# Fitting a minibinder to an arginine-rich helical surface

The site on this tetratricopeptide repeat protein from Micromonosporaceae posed a mixed chemical problem. Its helices carried arginines beside exposed valines, leucine and isoleucine, with acidic residues close by, so a binder had to cover nonpolar surface while accommodating charges of both signs.

Target sequence: MEDRERPVNPAAATTIARRVEVHRLAVAGRQPEIARDVGGRVCRVWLRTSRFAAVEAMATATLTLGPDANSFYQRGWALSSTGRPRPALEDYQQALTMYRQAGHRGNEAATLNNIGRVYASQGDRQQALDHYHQALPIQREVGDRAGEAATLNNIGSVYDSQGDRQQALDHYHQSPPHPAGSRRPGRRSRHPVQHRDGPPGGR

Starting minibinder, 84 residues: SELTEDELLELIDKTGGSSNDPDADGDDSSGAMSSSMRKVLKKMLRIADKSEKVAKKDPNANSPDGVKELFERVKKEVEEEDKQ

Predicted starting complex, target first:
Amino acid sequence: MEDRERPVNPAAATTIARRVEVHRLAVAGRQPEIARDVGGRVCRVWLRTSRFAAVEAMATATLTLGPDANSFYQRGWALSSTGRPRPALEDYQQALTMYRQAGHRGNEAATLNNIGRVYASQGDRQQALDHYHQALPIQREVGDRAGEAATLNNIGSVYDSQGDRQQALDHYHQSPPHPAGSRRPGRRSRHPVQHRDGPPGGR
Amino acid sequence: SELTEDELLELIDKTGGSSNDPDADGDDSSGAMSSSMRKVLKKMLRIADKSEKVAKKDPNANSPDGVKELFERVKKEVEEEDKQ
């Protein structure tokens, strides 16, 4: 019903453009509540449409008005998606700390899952699994079925990458001598490196 | 096939940020914003097109001080309406 009160101007059909203007005004006028609400909603759209540079710019502008968990989270996502995992982890950690302090359990789990995805993309399987396993019980607690399914799929992907290691360990355990510290032959040179240096979904 | 950006925004506005979507930011900030500030936001959304036109005629309207005065005027307007 509220949407029907808007003018029928064709430029109003670009509702994103109107909200971008309100965000600019809110930052210039130092209105953090409005900047965070409007910026957060626009950035949710832009993350789904892969406008990562725009997300980074808008979240950065909102953050000039002070720390904001949502802006850190969204900028972390944009940074990870544009091949900058270390700054992404810094922003995600800021968001995680703030979500925990505020008791925002669903956002805490989403942040933990995305931290895990950054570590997985870097090949740090242990850190990836540690973060995914922190996210899962929270997702179950808040009833986030879609988030739970995504995190379980991410865990499965890490274990699939380790499958060769389990088979190699089984082989070494069956061999008569098992020298301490020997290198396992489980690293397969024929497996292509399918991981991009960039974040998921970006090229 | 795919939703446009404006269609996605309408969907986000309808759900109010309490989505089960794992990509959702948990936009509790919109739910935490006061009733008066929501009214200020609605007025600013209606002003946005006019603000651009005014800025072309008066370049000082978009200065930081001009924008602060605009927000103060809109806040006072909402306060007066809330007293009725």
């Amino acid at each position: 019903m509220e949407d029907r009160e808007r003018p029928v101007n064709p430029a109003a059909a670009t509702t994103i453009a109107r909200r971008v203007e309100v965000h600019r005004l809110a930052v210039a006028g130092r209105q953090p509540e409005i900047a965070r609400d409007v910026g957060g909603r626009v950035c949710r759209v832009w993350l789904r449409t892969s406008r990562f540079a725009a997300v980074e710019a808008m979240a950065t502008a909102t953050l000039t008005l002070g720390p904001d968990a949502n802006s850190f989270y969204q900028r972390g996502w944009a940074l990870s998606s544009t091949g900058r995992p270390r700054p992404a982890l810094e922003d995600y950690q800021q968001a995680l700390t703030m979500y925990r302090q505020a008791g925002h359990r669903g956002n805490e789990a989403a942040t933990l899952n995305n931290i895990g995805r950054v570590y997985a993309s870097q090949g740090d399987r242990q850190q990836a699994l540690d973060h995914y396993h922190q996210a899962l019980p929270i997702q179950r607690e808040v009833g986030d079925r879609a988030g739970e399914a995504a995190t379980l799929n991410n865990i499965g992907s890490v274990y699939d990458s380790q499958g060769d290691r389990q088979q190699a360990l089984d082989h070494y355990h069956q061999s008569p001598p098992h020298p301490a510290g020997s290198r396992r032959p489980g690293r397969r040179s024929r497996h292509p490196v399918q991981h991009r240096d960039g974040p998921p979904g970006g090229r | 096939s795919e939703l446009t950006e404006d269609e996605l925004l309408e969907l986000i506005d309808k759900t109010g940020g309490s989505s089960n979507d794992p990509d959702a930011d948990g936009d509790d900030s919109s739910g935490a914003m006061s009733s008066s500030m929501r009214k200020v936001l609605k007025k600013m959304l209606r002003i946005a097109d006019k603000s651009e036109k005014v800025a072309k005629k008066d370049p000082n309207a978009n200065s930081p001080d001009g924008v602060k005065e605009l927000f103060e005027r809109v806040k006072k307007e909402v306060e007066e309406e809330d007293k009725q």

All structures were computed, and each change in binding reflected how a structure prediction model rated the interface, with nothing measured.

At the start, binder helix 1 lay against target R19, R41 and V45, and a long loop reached toward target Y73 and N107. Helix 2 covered target V22, I34 and V38, while helix 3 met the target stretch from L25 to Q31. Each mutant was made from the best design so far and compared with it. Below, residues belong to the binder unless marked as the target's.

## The helical faces and the long loop

The mutant D13E, S30T, M44E ranked far lower than the start. D13 had formed salt bridges with target R19 and R41, but the longer glutamate held neither. Position 44 traded nonpolar contact with target V22 and L25 for a salt bridge to target R18, and T30 had no lasting partner. The binder adopted a different pose, in which the new charge pair apparently could not repay the losses.

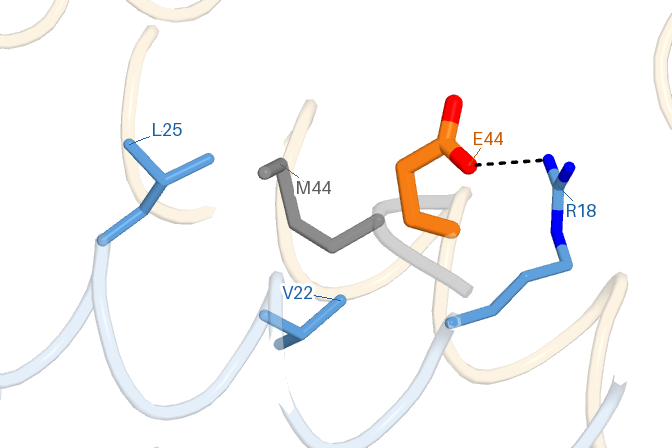
M44E beside target R18, V22 and L25, with the old side chain in gray, the new one in orange and target residues in blue. Here and below, any dashes link polar atoms that lie close in one sampled model; only those that persist from model to model count as bonds in the text.

Combining E5F, L8I and V67I was predicted to weaken binding greatly. E5 had made a hydrogen bond to target T49 and a salt bridge to target R51, neither possible for a phenylalanine side chain. L8 had rested on target V45 and R48, and V67 on target L25, A28 and G29. The mutant could not be placed reliably, leaving its contacts unknown.

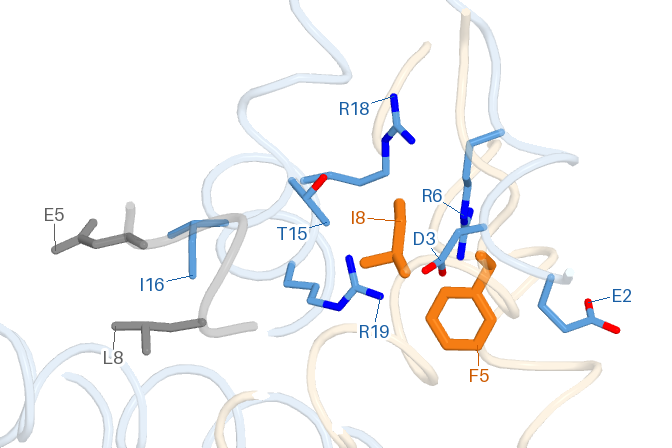
E5F and L8I, with the mutant laid onto the earlier design's pose, near target T15, I16, R18 and R19.

I12W, N20Y and S29K left the ranking about unchanged. Isoleucine had covered target R41, R44 and V45, whereas tryptophan lay farther along that helix, on target R44, V45 and R48. Both loop positions were marginal to the interface before and after. One patch seemed to substitute for another, and the starting design was kept.

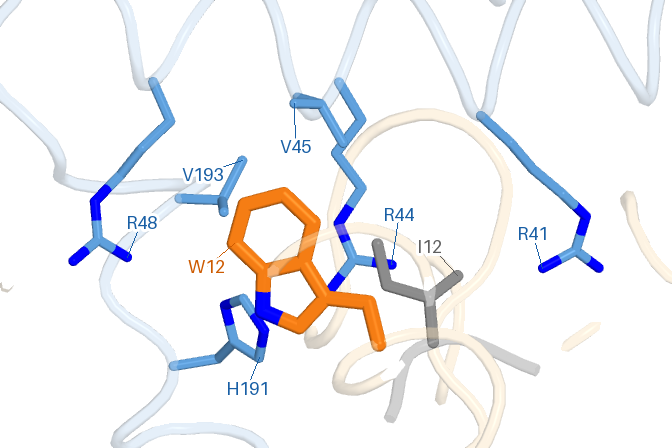
I12W near target R41, R44, V45 and R48.

For D6I, M33N and F71T, the predicted effect was negative. D6 had hydrogen bonded to the backbone of target T15 and I16, which an isoleucine side chain cannot do. N33 gave up methionine's contacts with target E33, I34 and D37. F71 had covered target L25, A26, Q31 and I34, while T71 only grazed target R18 in a different pose.

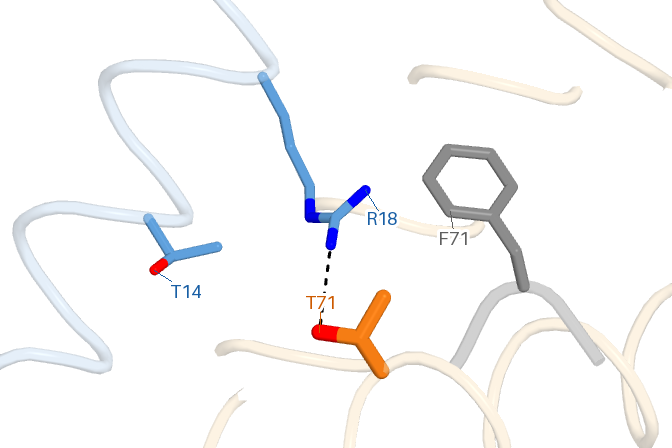
F71T near target T14 and R18, with the old binder laid onto the new pose.

## Helices 2 and 3 along target R18 to Q31

The mutant K14E, L45E, K68F ranked higher and became the best design so far. L45 had lain against target R18, R19 and V22. Glutamate kept the first contact and formed a salt bridge with target R19, a plausible match for this basic patch. F68 stayed on target G29 without lysine's contact to target R30, and position 14 remained outside the interface. As the pose shifted, the backbones of I12 and G31 gained hydrogen bonds to target R41, and that of G16 to target R44. All three mutations were carried forward, though none could be credited alone.

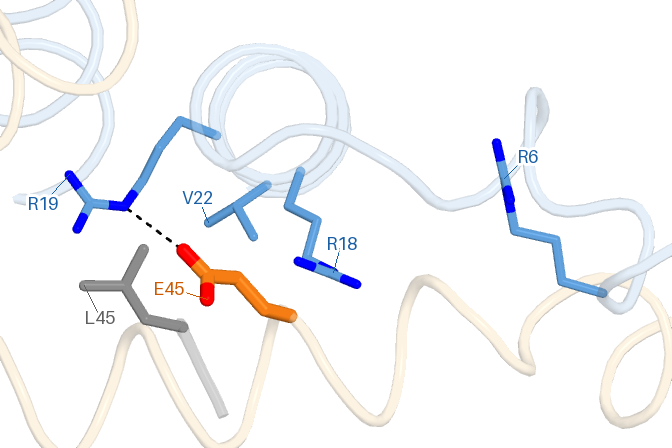
L45E beside target R18, R19 and V22.

Adding L41F, D49I and E72D made the design much less likely to bind, by the model. F41 kept leucine's contacts with target R19 and V38 and also reached target D37. However, I49 lost the salt bridge to target R18, and the shorter D72 lost the hydrogen bond to target Q31. These polar losses may have outweighed the ring's wider reach.

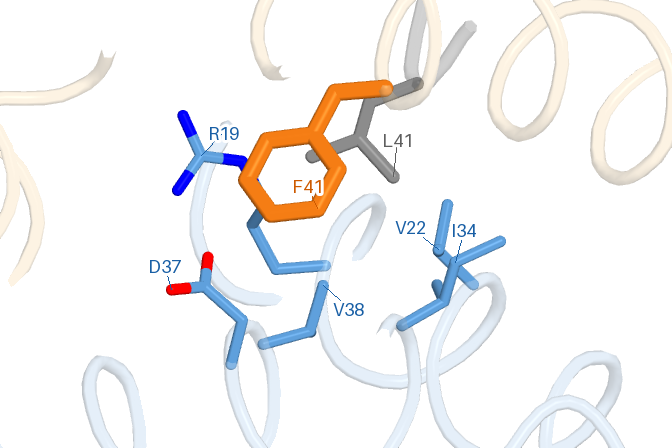
L41F among target R19, V22, I34, D37 and V38.

## Helix 1 and its neighbors around target R19 and R41

D6I, F68Y and K75Y were computed to be unfavorable together. I6 again gave up the hydrogen bonds to the backbone of target T15 and I16, and Y75 lost lysine's bond to target Q31. Y68 touched target R30 as well as target G29. Salt bridges changed elsewhere too, so the missing hydrogen bonds were only one likely cause.

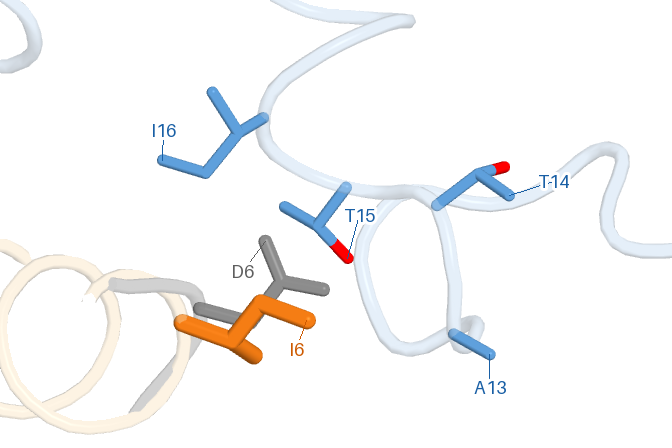
D6I beside target A13, T14, T15 and I16.

With I12L, K42S and S63I, the design ranked far lower. I12 had lain on target R41 and R44. Leucine moved to target R44, V45 and R48, and its backbone hydrogen bond switched from target R41 to R44. I63 found target R24, while position 42 stayed unengaged. G16 and G31 lost their backbone bonds to the target arginines, suggesting that the shift had unsettled the loop.

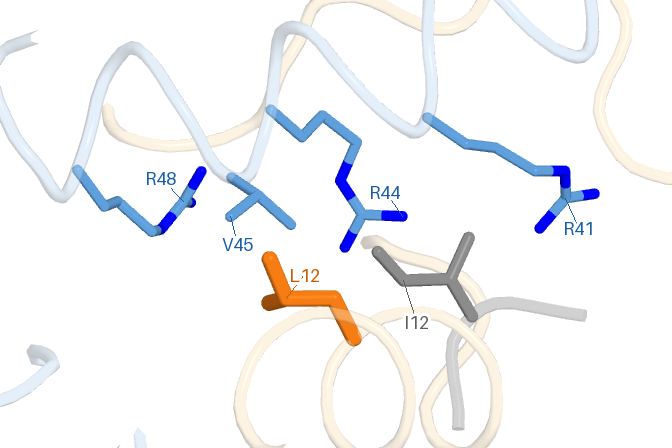
I12L against target R41, R44, V45 and R48.

The mutant L9Y, I12Q, M44V was predicted to weaken binding. Y9 retained leucine's partners, added target V42 and hydrogen bonded to target R19, while Q12 gained a hydrogen bond to target R44. The shorter V44 only brushed target V22, where methionine had rested, and D13 lost its salt bridge to target R19. The new hydrogen bonds apparently did not compensate.

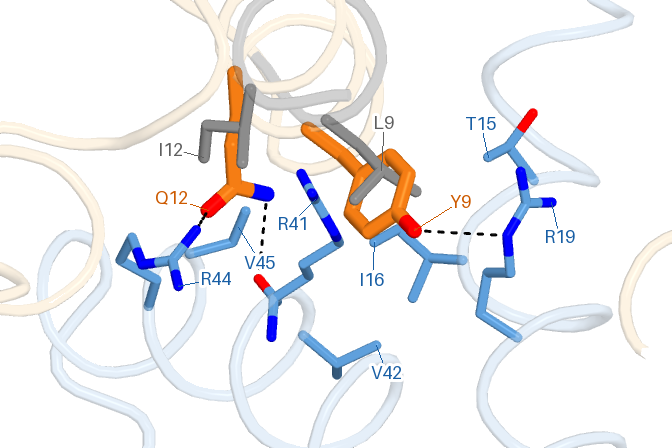
L9Y and I12Q among target I16, R19, R41, V42, R44 and V45.

A strongly negative effect was predicted for D13A, E45H and V67I. Both acids had paired with target R19. Afterward, A13 scarcely reached target R41, and H45 lay on target R18 and V22. I67 kept target L25 and exchanged target G29 for A28. Removing both negative charges from one target arginine was a plausible cause, along with the lost backbone bonds of G16 and G31.

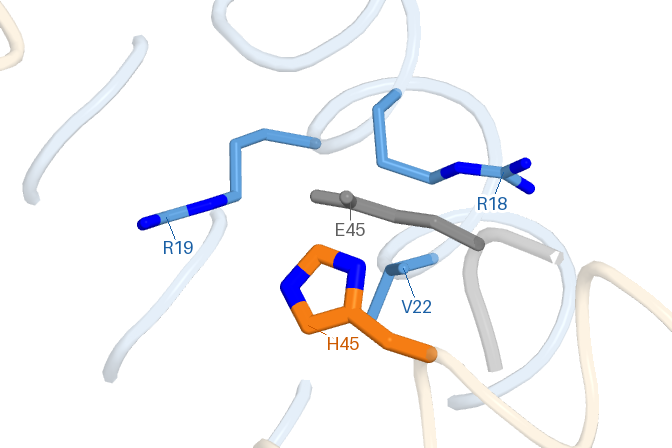
E45H beside target R18, R19 and V22.

## The long loop and the target helix from D37 to R48

D13N, D21E and M37F together ranked much lower. Asparagine resembles aspartate in size but has no charge, and N13 lost the salt bridge to target R19. E21 preserved the pairing with target R48 and added target W77, while F37 left target I34 and D37 for E33. The changes at 13 and 37 therefore seemed the likelier liabilities.

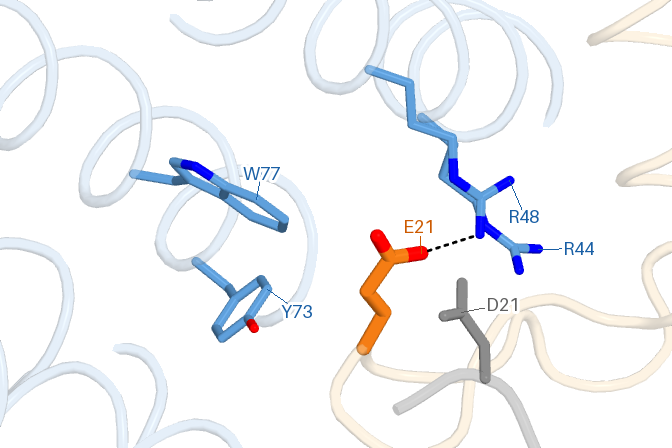
D21E near target R44, R48, Y73 and W77, with the old binder laid onto the new pose.

The combination I12L, L41I, V67A was computed to be highly unfavorable. L12 touched only target V45, abandoning target R41 and R44. I41 held target V38 but not R19, and A67 merely skimmed target A28, where valine had covered target L25 and G29. Contact thinned on all three binder helices, which probably explained the drop.

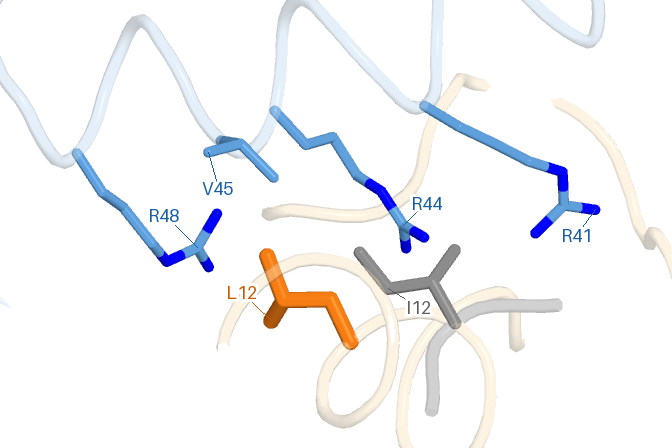
I12L with target R41, R44, V45 and R48.

By the model, the mutant D6F, I12Y, D65S was less likely to bind. Y12 kept the backbone hydrogen bond to target R41 and added a hydrogen bond to target R48. F6, however, leaned on target A12 instead of bonding to the backbone of target T15 and I16, and S65 lost a salt bridge to target R30. Losing the two aspartates may have outweighed anything tyrosine offered.

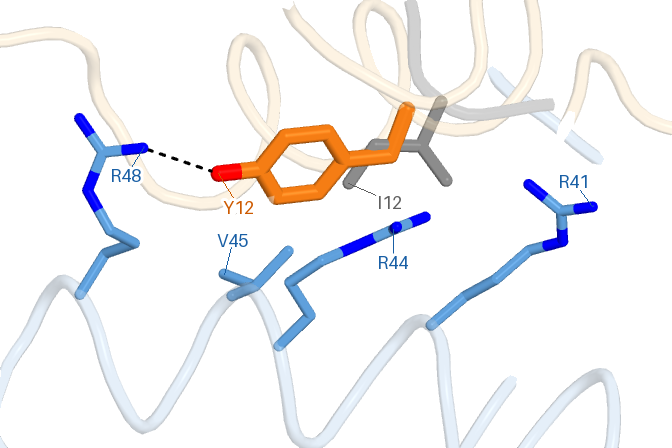
I12Y beside target R41, R44, V45 and R48.

D21E, D27S and M37Y had a negative predicted effect. The salt bridge from position 21 moved from target R48 to R44. S27 lost both aspartate's pairing with target R44 and its backbone hydrogen bond to target N107, possibly loosening the loop. Y37 hydrogen bonded to target D37 but no longer covered the nonpolar target I34 as methionine had.

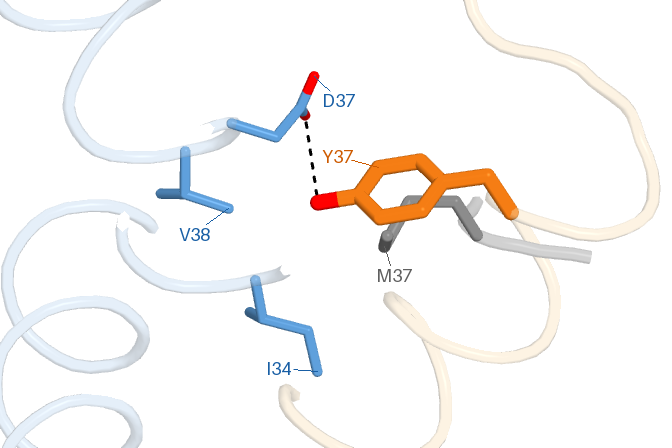
M37Y near target I34, D37 and V38.

## The nonpolar contacts and their charged borders

Binding was predicted to weaken sharply with L9F, M37R and P64V. L9 had nestled among target T15, I16, R19, R41 and V45, M37 had covered target I34 and D37, and P64 had been peripheral. Crowding at 9 or a charge beside target I34 might have been responsible, but the model gave no dependable arrangement in which to check either idea.

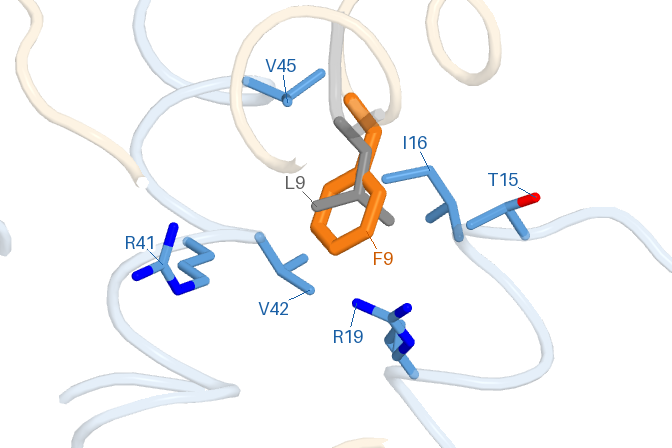
L9F with target T15, I16, R19, R41, V42 and V45.

The mutant I12D, D13T, E45I ranked far lower. D12 replaced isoleucine's contacts with salt bridges to target R41 and R44. T13 and I45 both lost their pairing with target R19, with I45 settling on target R18 and V22, and the backbone bonds of G16 and G31 disappeared. An acid at 12 apparently could not replace those at 13 and 45.

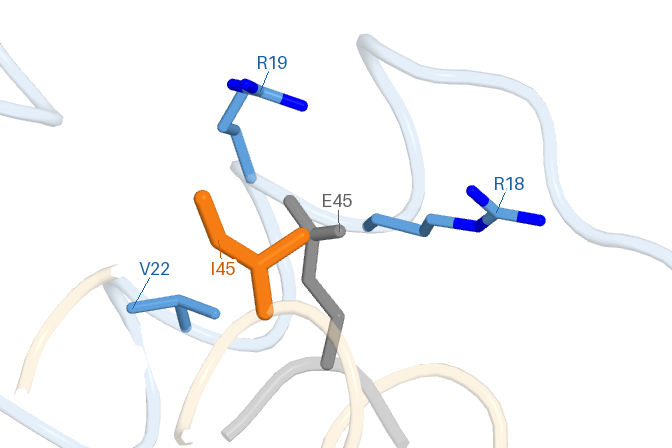
E45I beside target R18, R19 and V22.

L8K, M37L and F71M made binding much less likely, by the model. L8 had covered target V45, M37 target I34 and D37, and F71 target L25, A26, Q31 and I34. The mutations put a charge into one nonpolar contact and reshaped two others, but the predicted complex was too uncertain to show which mattered.

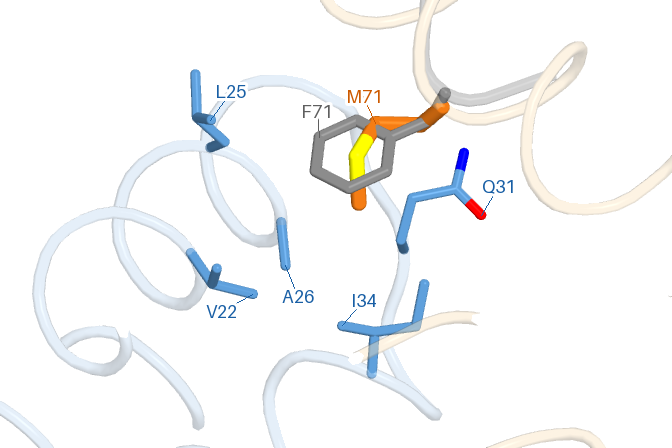
F71M with target V22, L25, A26, Q31 and I34.

M33L, V40K and L41I were predicted to strengthen binding, and all three were kept. V40 had only grazed target I34, whereas lysine lay against it and formed a salt bridge with target E33. A hydrocarbon stem with a charged tip seemed well suited to this border. L33 stayed on target R41, and I41 on target R19 and V38. In the shifted pose, D13 regained its salt bridge to target R41 and D28 paired with target R44, while E45 lost its bridge to target R19. K40 offered the clearest local explanation, but it was not tested alone.

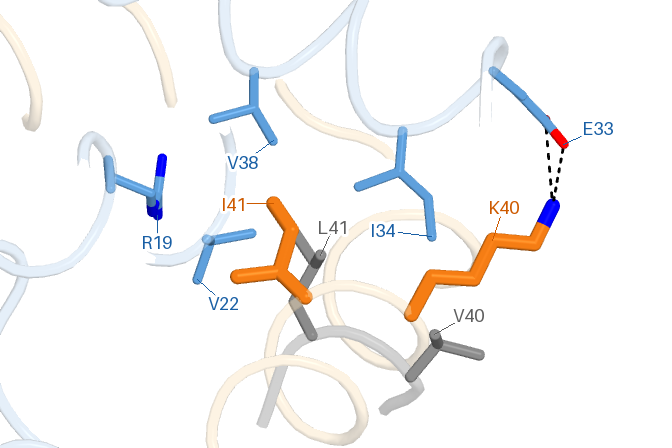
L41I and V40K among target R19, V22, E33, I34 and V38.

## The whole interface

The best design overall carried K14E, M33L, V40K, L41I, L45E and K68F. It ranked far higher than the start, and its interface was predicted with confidence.

Final sequence: SELTEDELLELIDETGGSSNDPDADGDDSSGALSSSMRKKIKKMERIADKSEKVAKKDPNANSPDGVFELFERVKKEVEEEDKQ

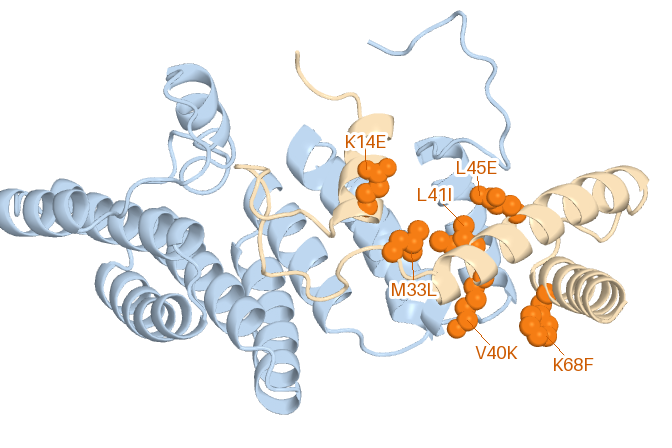
The whole final complex, with the target in pale blue, the binder in pale orange and side chains that differ from the start as orange spheres.

Because mutations always came in groups, preferences at single positions remained inferences. L41I, for example, appeared in both a much poorer mutant and the best one.

The predictions favored acids placed to meet the target's arginines: E5 at target R51, D13 at target R19 and R41, D21 at target R48, D28 at target R44, and E45 and D49 near target R18. They also favored D6 against the backbone of target I16, and lysine at 40 where the acidic target E33 adjoined target I34. Between these polar contacts, the favored design used aliphatic residues at 8, 9, 12, 33, 41 and 67, methionines at 37 and 44, and phenylalanines at 68 and 71. It also kept backbone hydrogen bonds from I12, G16 and G31 to target R41 or R44.

The predictions argued against replacing D6, D13 or M37, since every mutant that did so ranked lower, even with similar side chains at 13 and 37. The same held for L8, L9, M44, V67 and F71. Added bulk or a new polar bond was no guarantee of improvement, and the predictions favored adding complementary charges at the edges of nonpolar patches while keeping those patches covered.